# A nanobody at the strands and loops of RlpA

One arginine stood out on the target, a long, charged residue on a strand with the nanobody's CDR3 loop gathered around it. That target was the bacterial protein RlpA, a probable endolytic peptidoglycan transglycosylase. All structures here were computed, and each outcome came from comparing modelled interfaces rather than from measurement.

Target sequence: MGCVSHPRYRGKPITEKPKPSKPSKTVSPSPKYRSSQIGYTSYYAHKFHGRPTASGEIYDMNGLSAAHRELPLGTIIRVTHLSNGKSVVVKVNDRGPFVEGRILDLSLGAAKKLDMVDEGVARVKIEIVKSVN

Starting nanobody: QWQLVESGGGLVQAGGSLRLSCTASGFISSGFYRGWYRQTAGNEREWVALIKGDGSTNYADSVKGRFTISRDNAKNTVYLQMNSLKPEDTAVYYCTAMDPSGGIGGPLYWGQGTPVTVSS

Predicted structure:
Amino acid sequence: MGCVSHPRYRGKPITEKPKPSKPSKTVSPSPKYRSSQIGYTSYYAHKFHGRPTASGEIYDMNGLSAAHRELPLGTIIRVTHLSNGKSVVVKVNDRGPFVEGRILDLSLGAAKKLDMVDEGVARVKIEIVKSVN
Amino acid sequence: QWQLVESGGGLVQAGGSLRLSCTASGFISSGFYRGWYRQTAGNEREWVALIKGDGSTNYADSVKGRFTISRDNAKNTVYLQMNSLKPEDTAVYYCTAMDPSGGIGGPLYWGQGTPVTVSS
Repeated sequence: MGCVSHPRYRGKPITEKPKPSKPSKTVSPSPKYRSSQIGYTSYYAHKFHGRPTASGEIYDMNGLSAAHRELPLGTIIRVTHLSNGKSVVVKVNDRGPFVEGRILDLSLGAAKKLDMVDEGVARVKIEIVKSVN
Repeated sequence: QWQLVESGGGLVQAGGSLRLSCTASGFISSGFYRGWYRQTAGNEREWVALIKGDGSTNYADSVKGRFTISRDNAKNTVYLQMNSLKPEDTAVYYCTAMDPSGGIGGPLYWGQGTPVTVSS
């Protein structure tokens, strides 16, 4: 999945390139994906424990993991619950959800750390902490 | 709707070996992940092994070094070679297939199971 704002559609200005990289201490330069997103998350039902995720890792409901439609598998993100301010750091190891407005599904363990299990669906901000190569 | 059919189960003595096969009816994409689970009476199914579309493999700790998963895409078949078998490997073994693009929320296909008994 790439962003080619202009391919080369003849004569129109371009394209732009990505913004400059941040210092290389913590974040890879030139990510293809927005550094943060806001949207809704839910979490996996208990019945998925033990099933393979898209990365081939086996879902552990007590772990700290997430599904995202497009972020590279292995990406580490910080997820902040916008109403209560709590946050958790998780690894993207799965694909989905494929529902408009929902940008993420969390492991049960991650949802517990955000105190959102009873709520079921929470509005969150996600921020890339560590990209993958 | 295709089906997965396991074969190769049976009775074997501890220390022995057995090879399970799992064949899909109809064509299955080489990109699908294939795997094996096992289940003892009264317990939930336990993951055993996975082979990804690129051929890389993962194993449950309890079987690492003893079990090997492999696949033959031309035959739509996946194998589980089980060596150094122990009585605790006694279970019904189920093969699985999964399209990873849908993630865990997509369908996970299951075979009907083949029983393996390891006697001491």

Numbering ran sequentially along each chain, without an antibody scheme. The arginine, target Arg51, met binder Ile104, Gly106 and Leu108. Nearby, binder Tyr33, Tyr37 and Lys52 hydrogen-bonded to the backbone of target Ala54, Gly50 and Ser55, respectively, while binder Trp47 rested on target Ile58. Each candidate was made from the current lead, initially this design, and compared with it.

## CDR1 and the flanks of CDR3

The first candidate, Y33R/S101F, was predicted to be very harmful. Binder Tyr33 had bonded to target Ala54 and lain against Gly56, while binder Ser101 only grazed target Arg95 and Phe98. The variant had no reliable placement. Losing a flat ring against exposed backbone may have mattered, but the two mutations could not be separated.

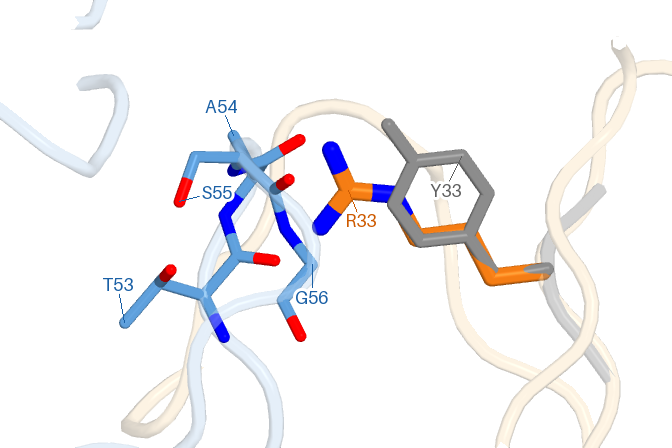
Y33R laid onto the earlier pose near target Ala54, Ser55 and Gly56, with the old side chain gray, the new one orange and target residues blue. Dashes in these pictures mark polar contacts in a single prediction; the discussion ignores those that don't recur across predictions.

L108I was also predicted to do great harm. Binder Leu108 had leaned on target Arg51, and with isoleucine the arrangement of the complex became uncertain. These side chains share size and hydrophobicity, so branching closer to the backbone probably spoiled the fit or the loop's shape.

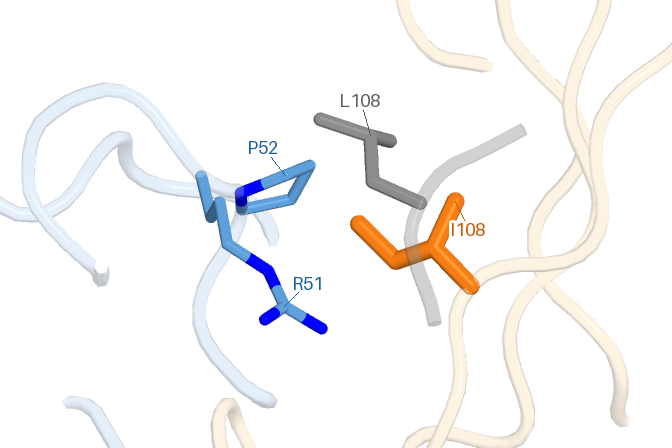
L108I beside target Arg51 and Pro52.

S101M came out as harmful in the prediction, though less severely. The serine had scarcely reached target Arg95 and Phe98, and no dependable contacts emerged for methionine. So marginal a contact did not explain the loss.

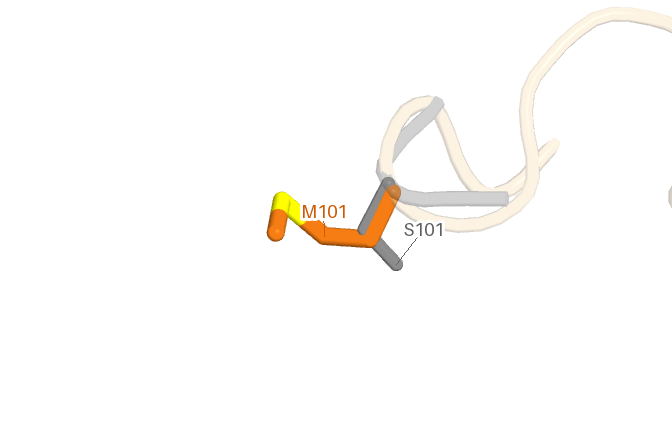
S101M, with no target residue close enough to be drawn.

## CDR3 along the Arg51 strand of the target

For M98Y/I104P, the predicted harm was large. Binder Met98 had covered target Pro52 and Thr53. Binder Ile104 had nestled among target Tyr44, Phe48, Arg51, Tyr59 and Asp94, its backbone hydrogen-bonding to Arg51 and Asp94. Proline lacks an amide hydrogen and constrains the chain, which may help explain why the variant found no settled position.

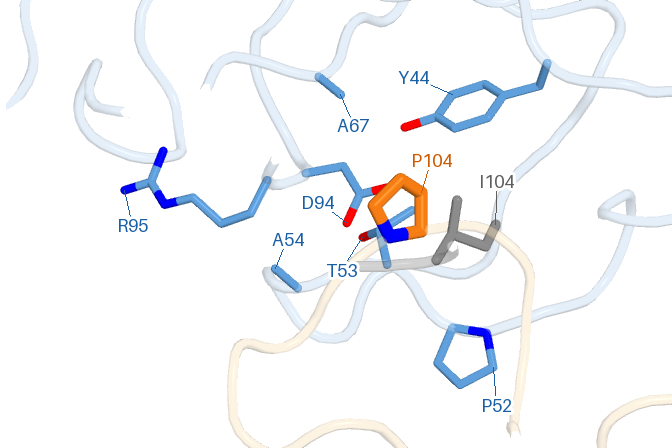
I104P laid onto the earlier pose near target Tyr44, Pro52 and Asp94.

M98Y alone was predicted to be harmful. Methionine's contact with target Pro52 and Thr53 gave way to an interface too uncertain to read. The loss was smaller than for the pair, suggesting that the proline had added damage of its own.

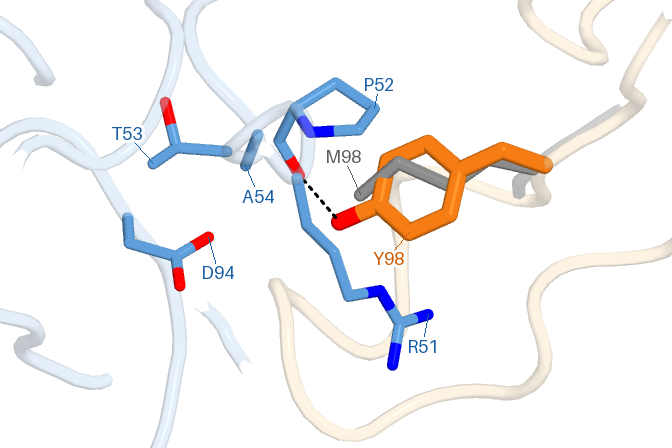
M98Y near target Arg51, Pro52, Thr53 and Asp94.

M98F was predicted to be helpful and became the current lead. Phenylalanine lay against the same target residues, Pro52 and Thr53, perhaps offering the proline ring a broader face. Tyrosine differs only by a hydroxyl, so that extra group at the tip of a rigid ring was probably hard to accommodate.

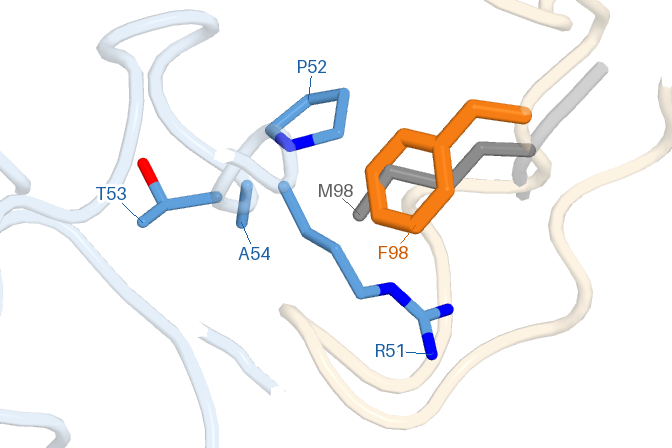
M98F beside target Pro52 and Thr53.

G103S/I104A was strongly harmful by prediction, leaving no trustworthy complex. Binder Gly103 had skimmed target Ala54, Asp94 and Arg95, next to the partly aromatic pocket holding binder Ile104. Alanine would fill little of that pocket, and serine could restrict the turn. Either might have been responsible.

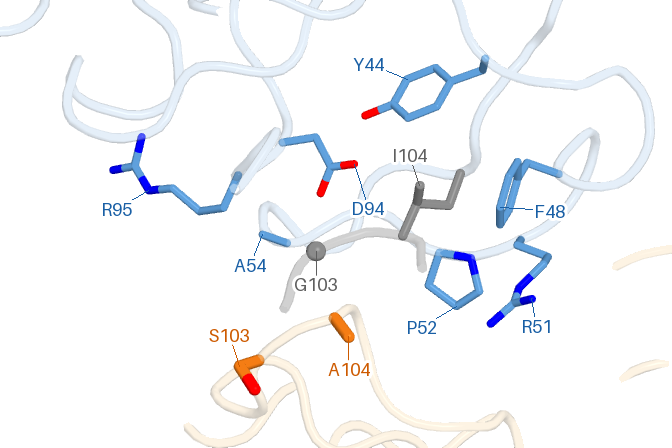
G103S/I104A laid onto the earlier pose among target Tyr44, Phe48, Arg51 and Asp94.

## The target's Ala54 loop and the neighbouring pocket

With L50W/P100V, the prediction was one of severe harm. Leu50, in the binder's CDR2, had sat on target Pro52 and Gly56, while binder Pro100 brushed target Ala54. The new contacts could not be resolved. Tryptophan may have been too bulky, or losing proline may have loosened CDR3.

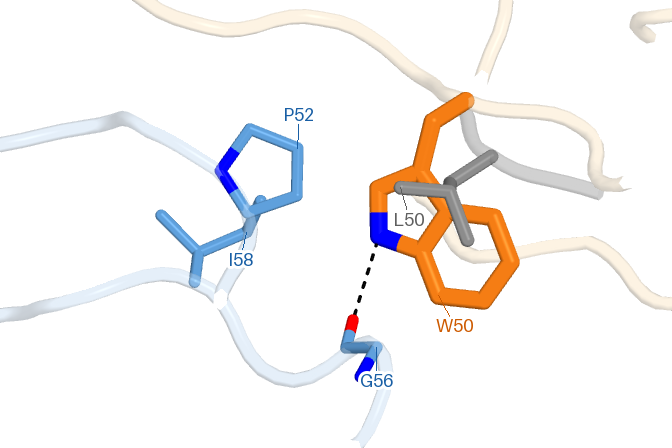
L50W near target Pro52, Gly56 and Ile58.

I104E was predicted to be highly harmful. Isoleucine's fit against target Tyr44, Phase48 and Tyr59 had no credible counterpart in the variant. Glutamate would bring a negative charge among those rings and close to target Asp94, a cost that nearby Arg51 apparently could not offset.

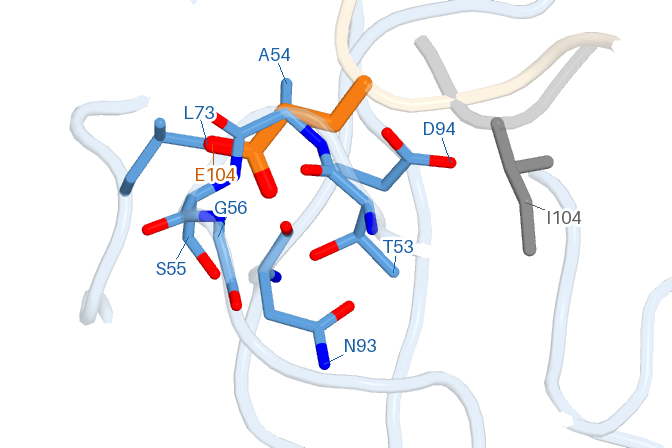
I104E laid onto the earlier pose near target Thr53, Ala54, Asn93 and Asp94.

Great harm was likewise predicted for Y33D/F98Y. Binder Tyr33 had covered target Ala54 and Gly56 and bonded to the Ala54 backbone, a reach that aspartate probably lacked. The other mutation brought the previously unfavorable tyrosine to the position facing target Pro52 and Thr53. Both could have contributed to the poorly defined complex.

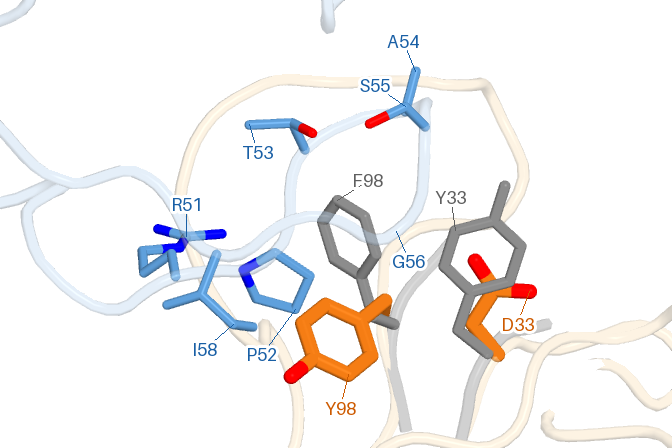
Y33D/F98Y laid onto the earlier pose along target Arg51 through Gly56.

F98L/S101Q was computed to be very harmful, with no convincing placement. It removed the binder's ring from target Pro52 and Thr53 and enlarged a serine that lightly touched the target's own Phe98. The contacts did not reveal which mattered more, although lengthening binder Ser101 had already been unfavorable alone.

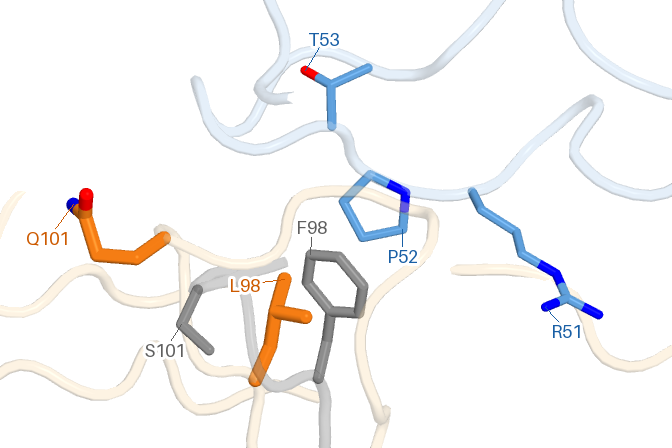
F98L/S101Q with target Arg51, Pro52 and Thr53.

Y33F/G103S, too, was predicted to be strongly harmful, and its interface was indeterminate. Phenylalanine kept the ring but lacked the hydroxyl for bonding to target Ala54, while serine added bulk near target Asp94 and Arg95. Neither mutation was tested alone, so the cause stayed open.

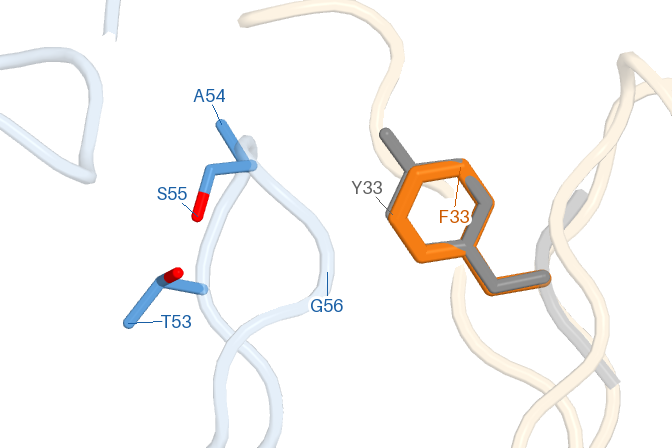
Y33F laid onto the earlier pose beside target Ala54, Ser55 and Gly56.

## CDR3 and the target's aromatic residues

F98Q/G102R was predicted to be helpful, and both mutations passed into the current lead. Binder Gln98 made no consistent contact where phenylalanine had met target Pro52 and Thr53. Binder Arg102, however, lay against target Phe98, which glycine had hardly reached. Arginine's flat, charged end suits aromatic rings, making this a plausible but unisolated source of the gain.

The whole nanobody also shifted. Its Tyr37 came to rest on target Arg51, and its Trp47 and Ile104 reached target Pro52. In exchange, binder Tyr33 left target Gly56, and hydrogen bonds were lost from binder Tyr37 to target Gly50 and from binder Ile104 to target Arg51.

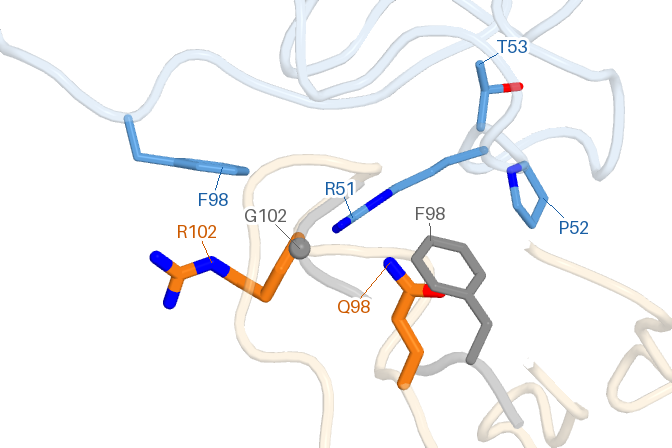
F98Q/G102R with target Pro52, Thr53 and Phe98.

On this lead, I104P alone was predicted to do severe harm. Isoleucine had been lodged among target Tyr44, Phe48, Arg51 and Pro52, keeping its backbone bond to Asp94. Proline yielded no reliable arrangement, probably because it disturbed both the pocket fit and the backbone geometry.

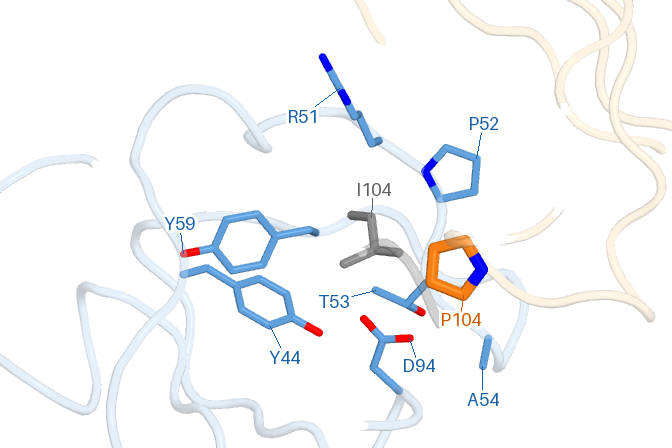
I104P among target Tyr44, Arg51, Tyr59 and Asp94.

Q98M/G105A emerged as helpful in the prediction and became the current lead. The restored methionine made light contact with target Pro52, Thr53 and Ala54. Binder Ala105 settled against target Phe48, which glycine had only grazed, and binder Ile104 gained target Thr53. Alanine's methyl may have added nonpolar contact and steadied the loop, though methionine could have shared the credit.

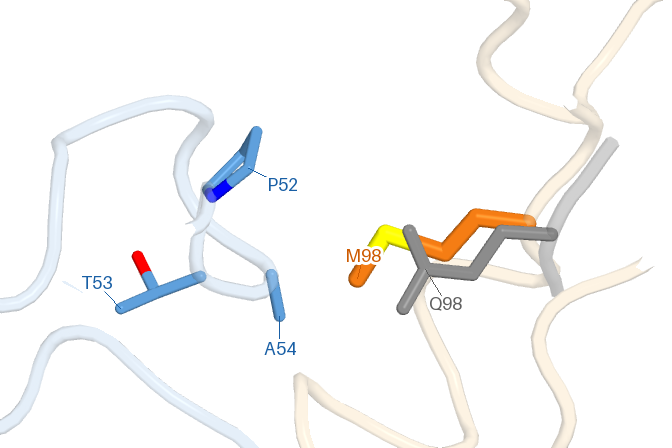
Q98M beside target Pro52, Thr53 and Ala54.

L50V/M98Y was predicted to be very harmful, and the nanobody could not be placed with confidence. Valine may have fallen short of target Pro52 and Gly56, where leucine had rested. Tyrosine replaced methionine's light touch on the target and, given its earlier showing, probably contributed.

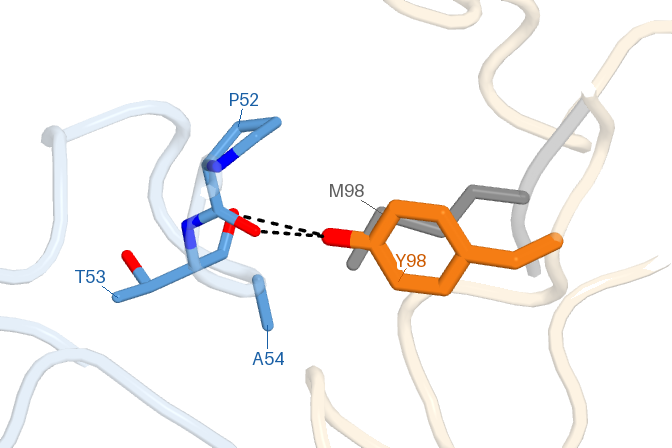
M98Y near target Pro52, Thr53 and Ala54.

## The interface as a whole

The best design overall was the Q98M/G105A candidate. With methionine back at position 98, it differed from the start only by G102R/A105's two substitutions, G102R/G105A. Its interface was confidently modelled, and it ranked far above the start in the predictions.

Best design: QWQLVESGGGLVQAGGSLRLSCTASGFISSGFYRGWYRQTAGNEREWVALIKGDGSTNYADSVKGRFTISRDNAKNTVYLQMNSLKPEDTAVYYCTAMDPSRGIAGPLYWGQGTPVTVSS

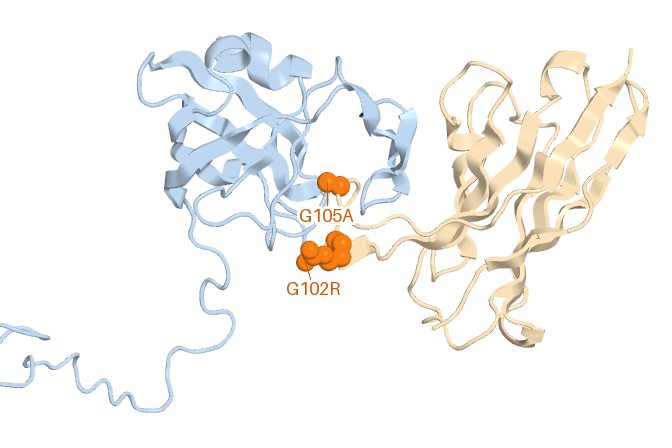
The whole final complex, with the target pale blue, the binder pale orange and the side chains changed by G102R/G105A as orange spheres.

The predictions favored a binder anchored by hydrophobic Ile104, seated among target Tyr44, Phe48, Arg51 and Tyr59 with its backbone bonded to Asp94. Around it, the preferred combination put arginine at binder position 102 against target Phe98 and a small alanine at 105 against target Phe48. Binder Tyr33, Lys52 and Asn58 supplied hydrogen bonds to the target backbone from Ala54 to Gly56, while binder Tyr37, Trp47 and Leu50 provided aromatic and aliphatic cover for the strands.

Binder position 98 accepted methionine, phenylalanine or, alongside Arg102, glutamine, but every candidate with tyrosine there lost ground. The predictions also argued against proline or glutamate at 104, isoleucine at 108 and methionine at 101. Less directly, through paired mutations, they favored leaving binder Tyr33, Leu50, Pro100 and Gly103 unchanged.